# A minibinder for a Campylobacter jejuni restriction subunit

The target was restriction endonuclease subunit S from Campylobacter jejuni, possibly just one domain of it. Its site comprised long helical faces, a short strand and neighboring loops.

Target sequence: MKYKGKINSLYFSFLFDSIFTRNQIRKEVCGVKVFSITKSILKEVQCLIPPLKEQEQIANFLDEKCEKIDLLIEKTKKQIKLIKEYKTTLINQAVCGRINL

The starting binder, 90 residues long: SFADAFDKEIEEALEKALKKKDKGGPEETIKALKSLKAFLFGGSVNAIIKKVAEKNNSFRLVTLEEALEKNTDEEFNAFLKKKLRDWIKE

Backbone model:
Amino acid sequence: MKYKGKINSLYFSFLFDSIFTRNQIRKEVCGVKVFSITKSILKEVQCLIPPLKEQEQIANFLDEKCEKIDLLIEKTKKQIKLIKEYKTTLINQAVCGRINL
Amino acid sequence: SFADAFDKEIEEALEKALKKKDKGGPEETIKALKSLKAFLFGGSVNAIIKKVAEKNNSFRLVTLEEALEKNTDEEFNAFLKKKLRDWIKE
């Protein structure tokens, strides 16, 4: 049956980066002998495509969770930076009573 | 919705990652959060797709070539093709 639906780019981005897709690409890279490894990948790698509405739901869900994790990572990096800057200032000044955080 | 089944698992994984700062400090928290993000890309996409397939049996398998042909976002397709070429060089 020929696929006639549309593809959501955000969903496609998550799918392309998934281990399902990556393992197939690795298999084609390791198995290709002589010519046009890109053409082999394009023709042999399979993509799992649900209906467009489900693509959008999956993509939006994953995007939300990745954004939350990215925000937590960024918040934690800022905390590390502030602690390091504070320690450097304390060492340089050697002032008691200014070490409140 | 399918998201509800994974939301609890993801929140539990987040809680576990944040508790690692009690043992190794904020640097270990960053490592755990990066690992969770990598797990979401590697494992959760497959698990979500599998659960959606079990629920409504509506998946189609198309080649990467066909998927790029059906996607109308030409800038994204060009980016993806460049990303593929970079992977092949590795």
């Amino acid at each position: 049956m020929k696929y006639k639906g549309k593809i959501n780019s955000l969903y496609f981005s998550f799918l392309f980066d998934s281990i399902f897709t990556r393992n197939q690409i690795r298999k084609e890279v390791c198995g290709v002998k002589v010519f046009s490894i890109t053409k082999s990948i394009l023709k042999e790698v399979q993509c799992l495509i649900p209906p467009l509405k489900e693509q959008e739901q999956i993509a939006n869900f994953l995007d939300e969770k990745c954004e939350k994790i990215d925000l937590l990572i960024e918040k934690t990096k800022k905390q590390i930076k502030l602690i390091k800057e504070y320690k450097t200032t304390l060492i340089n000044q050697a002032v008691c009573g200014r070490i409140n955080l | 919705s399918f998201a509800d089944a994974f939301d609890k698992e993801i929140e539990e994984a987040l809680e576990k990652a944040l508790k690692k700062k009690d043992k190794g400090g904020p640097e270990e928290t960053i490592k755990a959060l990066k690992s969770l993000k990598a797990f979401l890309f590697g494992g959760s996409v497959n698990a979500i797709i599998k659960k959606v397939a079990e629920k409504n049996n509506s998946f189609r398998l198309v080649t990467l070539e066909e998927a790029l042909e059906k996607n109308t976002d030409e800038e994204f397709n060009a980016f993806l093709k460049k990303k593929l070429r970079d992977w092949i060089k590795e």

All structures and binding effects here came from calculation, and none was measured. Each round made one or two swaps in the incumbent, the best binder up to then.

## The helical contacts

Round 1 put arginine in place of both Lys70 and Lys83. Put simply, the binder was predicted to stick just as before, and the incumbent stayed. Arg70 added a backbone hydrogen bond to target Lys4, while Arg83 kept the salt bridge to target Asp17 and remained near the like-charged target Arg22. Both swaps preserved charge, which may explain the tie.

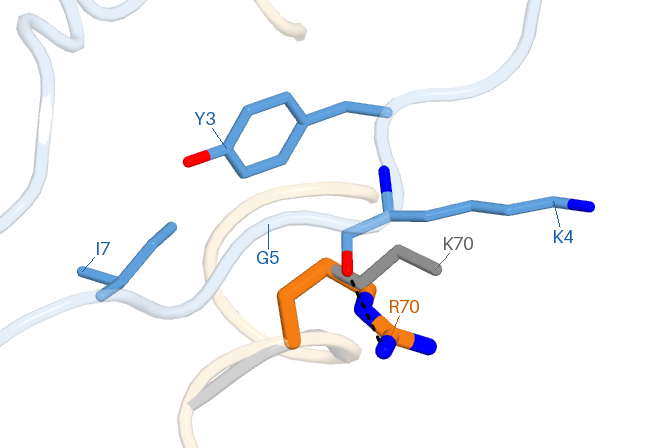
Arginine in place of Lys70 near target Tyr3, Lys4, Gly5 and Ile7, with the old side chain gray, the new one orange and target residues blue. The close-ups each come from a single predicted structure, whose polar contacts are dashed; the text goes by what most predictions agree on, which may be fewer bonds.

Round 2 tried methionine in place of Ala3. Computationally, this binder bound more favorably, and it became the incumbent. Alanine, in helix 1, had scarcely reached target Phe61, whereas methionine packed against it. The longer, flexible side chain probably covered more of that hydrophobic ring.

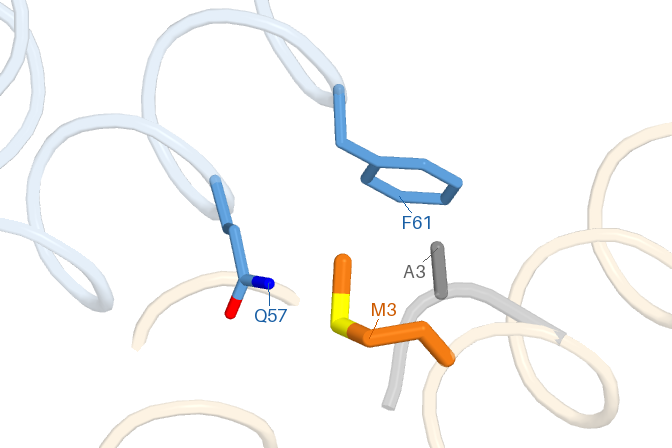
Methionine in place of Ala3, with target Gln57 and Phe61.

Round 3 combined leucine in place of Pro26 with serine in place of Leu64. Applied to the incumbent, the pair was predicted to disfavor binding and was dropped. Leu26 extended helix 2's contact from target Ile80 to Thr76 and Gln79. Ser64, in helix 4, kept the backbone hydrogen bonds but lost packing against target Phe12, Phe16, Leu42 and Cys47. Emptying that hydrophobic pocket seemed the likelier cost, though neither swap was tested alone.

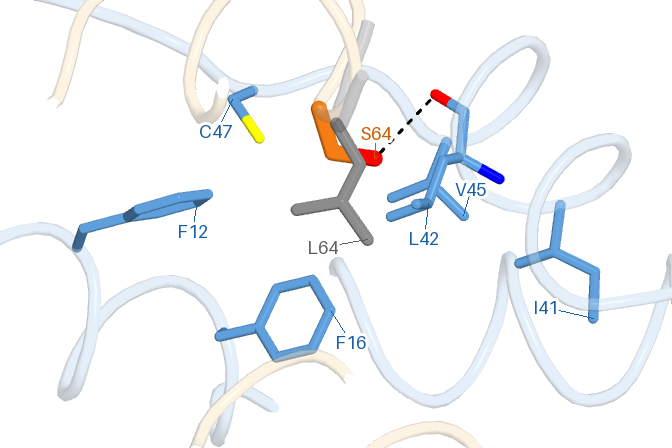
Serine in place of Leu64, with target Phe12, Phe16, Ile41, Leu42, Val45 and Cys47.

Round 4 put asparagine in place of Leu33 and phenylalanine in place of Leu84. The binder was expected to stick far less tightly and was rejected. Leu33 had rested on target Leu72 and Ile73, and Leu84 on target Phe16, Ile25 and Ile41. The variant could not be placed reliably, so a polar amide on a greasy surface and crowding by the ring were only possible explanations.

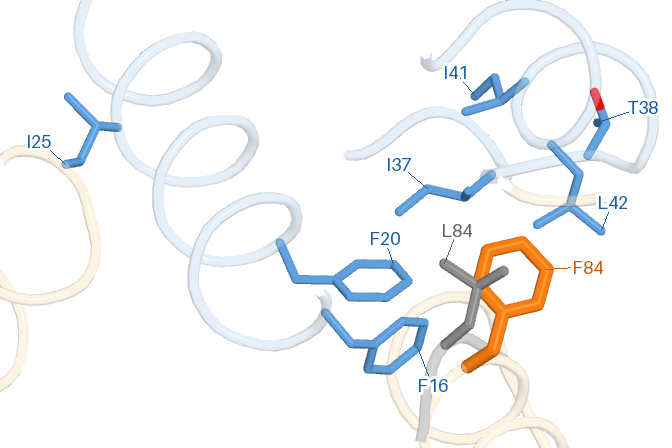
Phenylalanine in place of Leu84, with target Phe16, Phe20, Ile25, Ile37, Thr38, Ile41 and Leu42.

## Helix 4, the strand and helix 3

Round 5 paired isoleucine in place of Leu64 with glutamate in place of Ala67. Computationally, this binder compared very unfavorably with the incumbent, which stayed. Ile64 retained leucine's partners, but Glu67 lost alanine's packing on target Phe12 and only brushed target Gly5, Ile7 and Ile49. A carboxylate may have suited these nonpolar surroundings poorly, although isoleucine's branching could also have contributed.

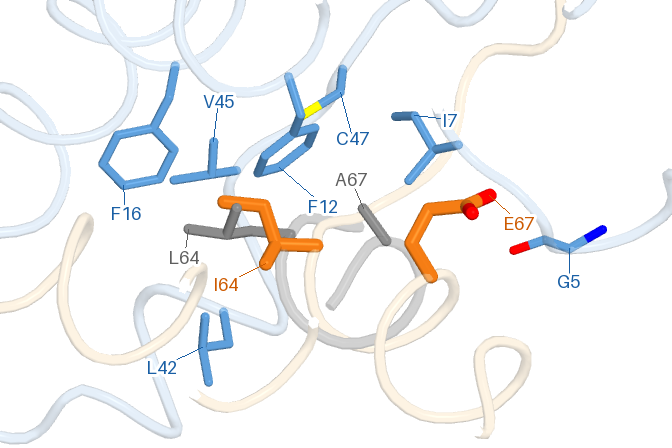
Isoleucine in place of Leu64 and glutamate in place of Ala67, with target Gly5, Ile7, Phe12, Phe16, Leu42, Val45 and Cys47.

In round 6, phenylalanine in place of Glu69 disfavored predicted binding and was discarded. Neither side chain made a lasting contact with the target. Nearby, binder Glu65 lost its salt bridge to target Lys43 and binder Leu64 its packing on target Val45, so any effect was presumably indirect.

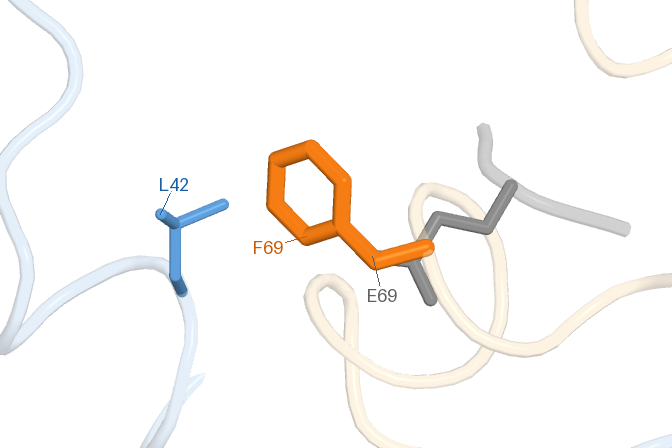
Phenylalanine in place of Glu69, with target Leu42.

Round 7 tried methionine in place of Leu61. The binder was predicted to hold about as tightly as before, so leucine stayed. From the binder's strand, methionine kept the contact with target Leu48 and also reached target Gln46, an addition that apparently mattered little.

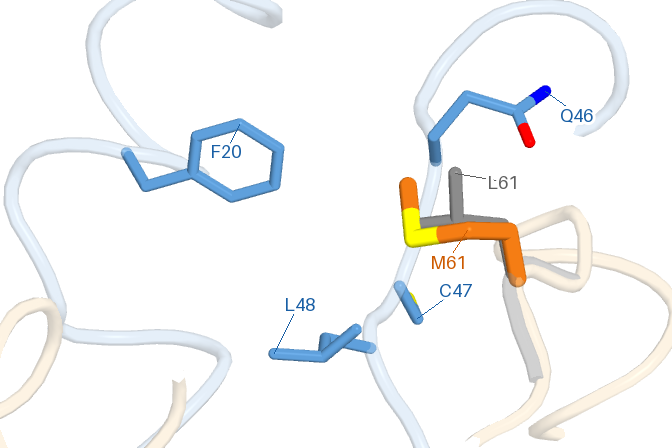
Methionine in place of Leu61, with target Phe20, Gln46, Cys47 and Leu48.

Round 8 put aspartate in place of Asn46 and alanine in place of Lys70. Computationally, the binder bound more favorably, and both swaps were carried forward. Asn46, in helix 3, had only grazed target Phe20. Aspartate packed against it and hydrogen-bonded to its backbone and to target Ser18, while Ala70 preserved lysine's contacts with target Tyr3 and Ile7. A carboxylate is a good hydrogen-bond acceptor and plausibly helped, but the two effects were not separated.

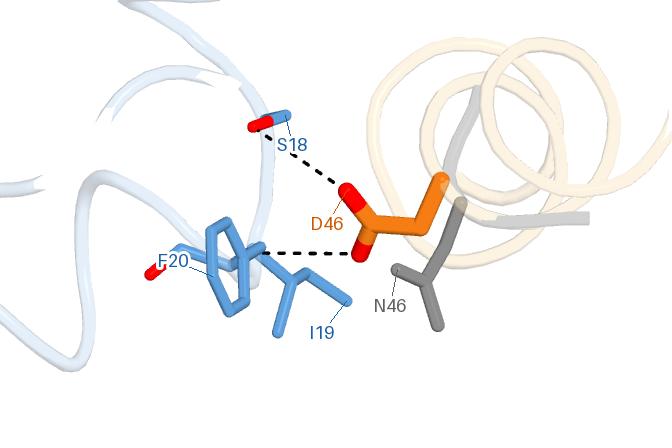
Aspartate in place of Asn46, with target Ser18, Ile19 and Phe20.

Round 9 combined glutamate in place of Gly43 with alanine in place of Phe76. Applied to the incumbent, the pair was neutral for predicted binding and was not kept. Binder position 43 remained at the fringe of target Ile19. Ala76, in helix 5, gave up the ring's packing on target Ser9, Phe12 and Ser13. New contacts elsewhere, including binder Leu64 with target Phe16, may have compensated.

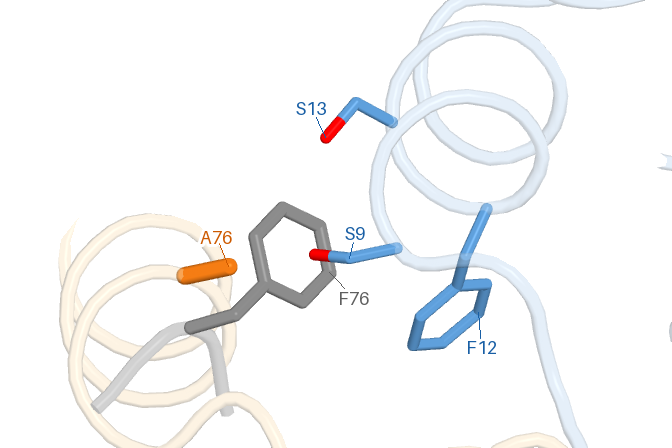
Alanine in place of Phe76, with target Ser9, Phe12 and Ser13.

Round 10 tried serine in place of Val62. Put simply, the binder was expected to stick less tightly, and valine stayed. Serine preserved the strand's backbone hydrogen bond to target Cys47 but lost the packing on target Tyr3 and Ile49. This suggested that strand pairing needed a hydrophobic side chain to support it.

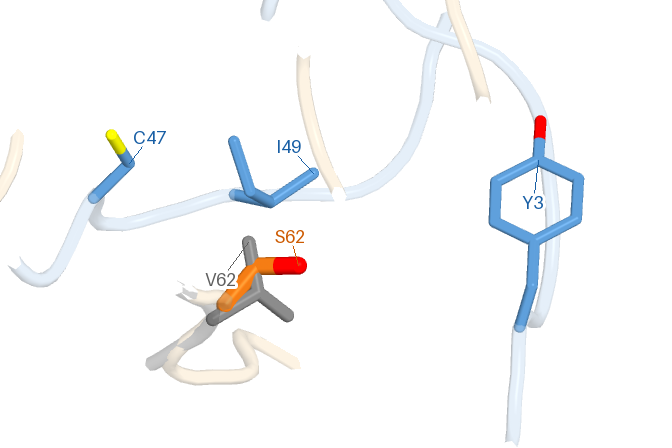
Serine in place of Val62, with target Tyr3, Cys47 and Ile49.

## Helix 5, helix 1 and the surrounding surface

Round 11 put proline in place of Ser58 and valine in place of Leu84. Computationally, this binder bound less favorably than the incumbent and was set aside. Proline, like serine, made only glancing contact from its loop near target Pro51. The shorter Val84 held target Phe16 and Ile41 but no longer reached Ile25. Either that gap or a stiffened loop could have been responsible.

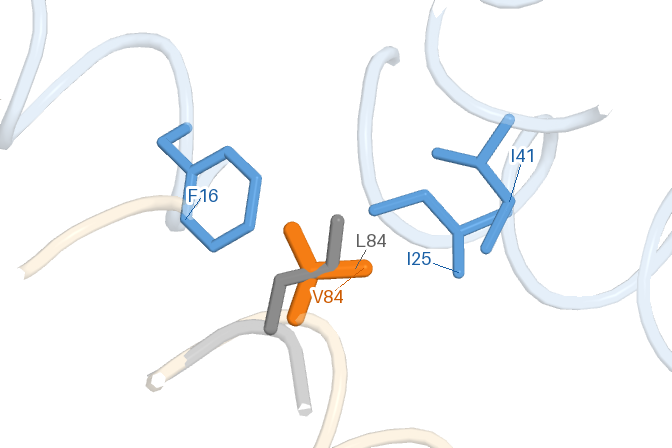
Valine in place of Leu84, with target Phe16, Ile25 and Ile41.

In round 12, valine in place of Ala17 left predicted binding about the same, and the incumbent stood. Neither residue at this helix 1 position consistently touched the target, so the extra bulk probably had nothing to bury.

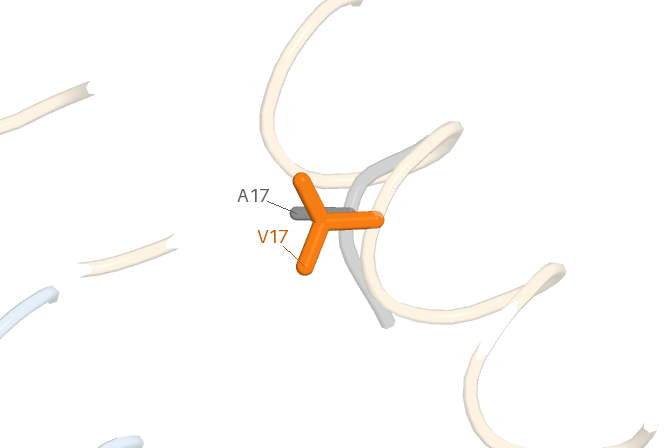
Valine in place of Ala17, with no target residue close enough to draw.

Round 13 paired aspartate in place of Leu40 with valine in place of Ile88. The binder was predicted to stick much as before, and neither swap was kept. Asp40 lost leucine's packing on target Lys65, and Val88 kept target Ile37 but lost Ile41. Binder Phe41 gained contacts with target Leu62 and Lys65, perhaps offsetting those losses.

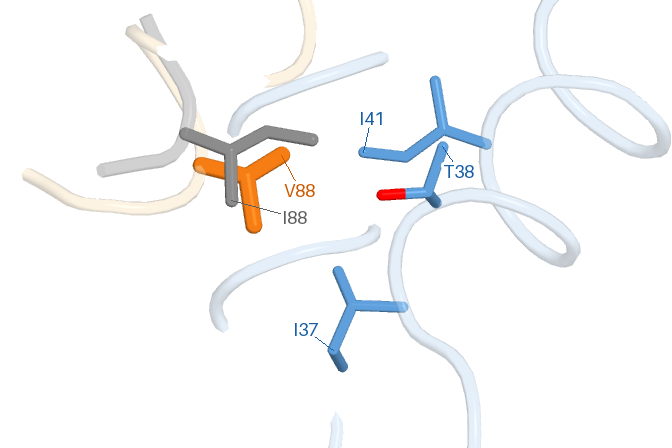
Valine in place of Ile88, with target Ile37, Thr38 and Ile41.

Round 14 tried valine in place of Leu61. Computationally, the binder bound comparably to the incumbent, which remained. Valine traded contact with target Leu48 for target Gln46. Together with the methionine result, this suggested a strand position tolerant of different hydrophobic shapes.

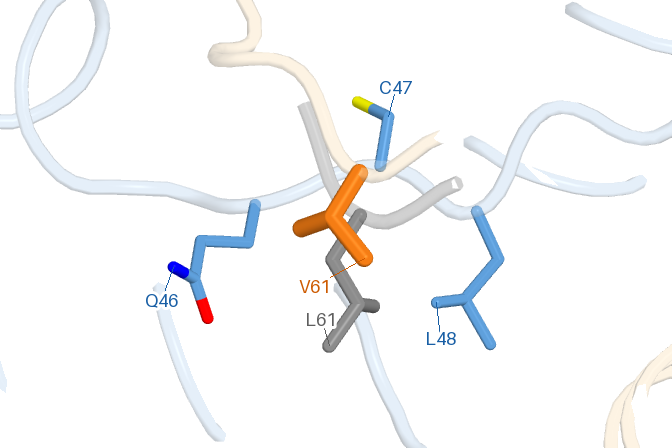
Valine in place of Leu61, with target Gln46, Cys47 and Leu48.

Round 15 put phenylalanine in place of Ile10 and glutamine in place of Glu90. Applied to the incumbent, the pair was predicted to favor binding, and both were adopted. Ile10 had packed on target Phe61 and Lys65, whereas the ring lay against target Lys65 and Ile69. Position 90 made no persistent contact either way. Better hydrophobic coverage may have outweighed the loss of binder Glu11's salt bridge to target Lys65, though removing the terminal residue's side-chain charge could also have mattered.

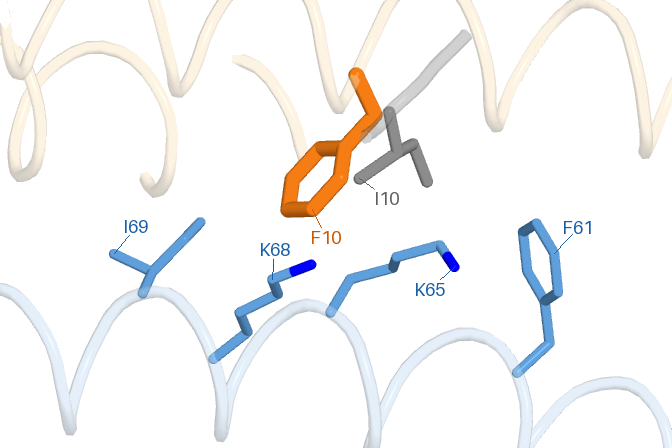
Phenylalanine in place of Ile10, with target Phe61, Lys65, Lys68 and Ile69.

Round 16 tried glutamate in place of Leu68, in helix 4. The binder was expected to stick less tightly, so leucine stayed. Leucine had packed on target Phe12, but glutamate merely skimmed target Leu42. Binder Ala67 also lost Phe12, and binder Asn71 and Asp73 lost their hydrogen bonds to target Ser9. The charge probably unsettled the whole patch.

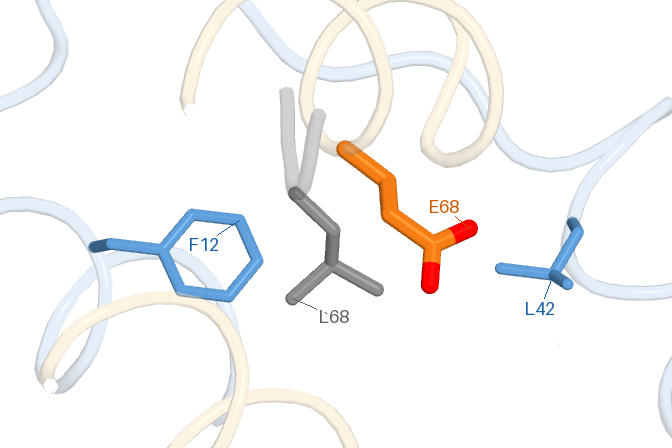
Glutamate in place of Leu68, with target Phe12 and Leu42.

## The whole interface

The best design came from round 15 and carried Met3, Phe10, Asp46, Ala70 and Gln90. Its predicted binding was far better than the starting binder's, and its interface was modelled with confidence.

Its sequence: SFMDAFDKEFEEALEKALKKKDKGGPEETIKALKSLKAFLFGGSVDAIIKKVAEKNNSFRLVTLEEALEANTDEEFNAFLKKKLRDWIKQ

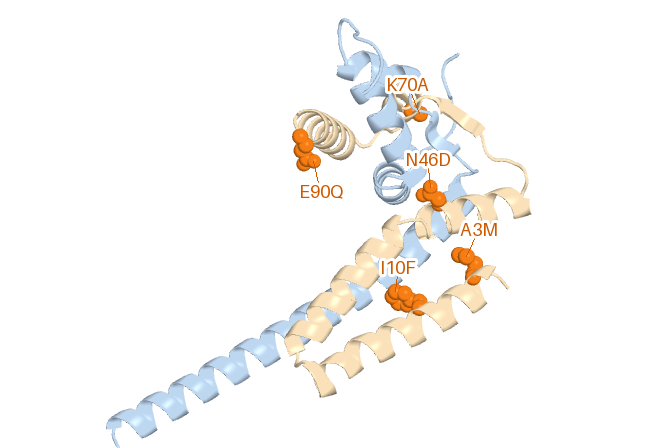
The final complex, with the target pale blue, the binder pale orange and side chains that differ from the start as orange spheres.

The predictions favored hydrophobic cover around target Phe12 and Phe16, supplied by binder Leu64, a small Ala67, Leu68 and Leu84. They also favored a nonpolar Val62 on the strand pairing with target Cys47. Along the target helix from Phe61 to Ile73, the preferred binder offered a long Met3, an aromatic Phe10 and an aliphatic Leu33. Its Asp46 accepted backbone hydrogen bonds from target Ile19 and Phe20. Support for binder positions 10, 33, 46, 64, 67 and 84 came only from paired swaps, while positions 17 and 61 tolerated the alternatives tried.

Above all, the predictions argued against polar or charged side chains in the hydrophobic patches at binder positions 62 and 68, and probably 33, 64 and 67. They also discouraged phenylalanine at 69 and, less certainly, a larger or smaller replacement for Leu84.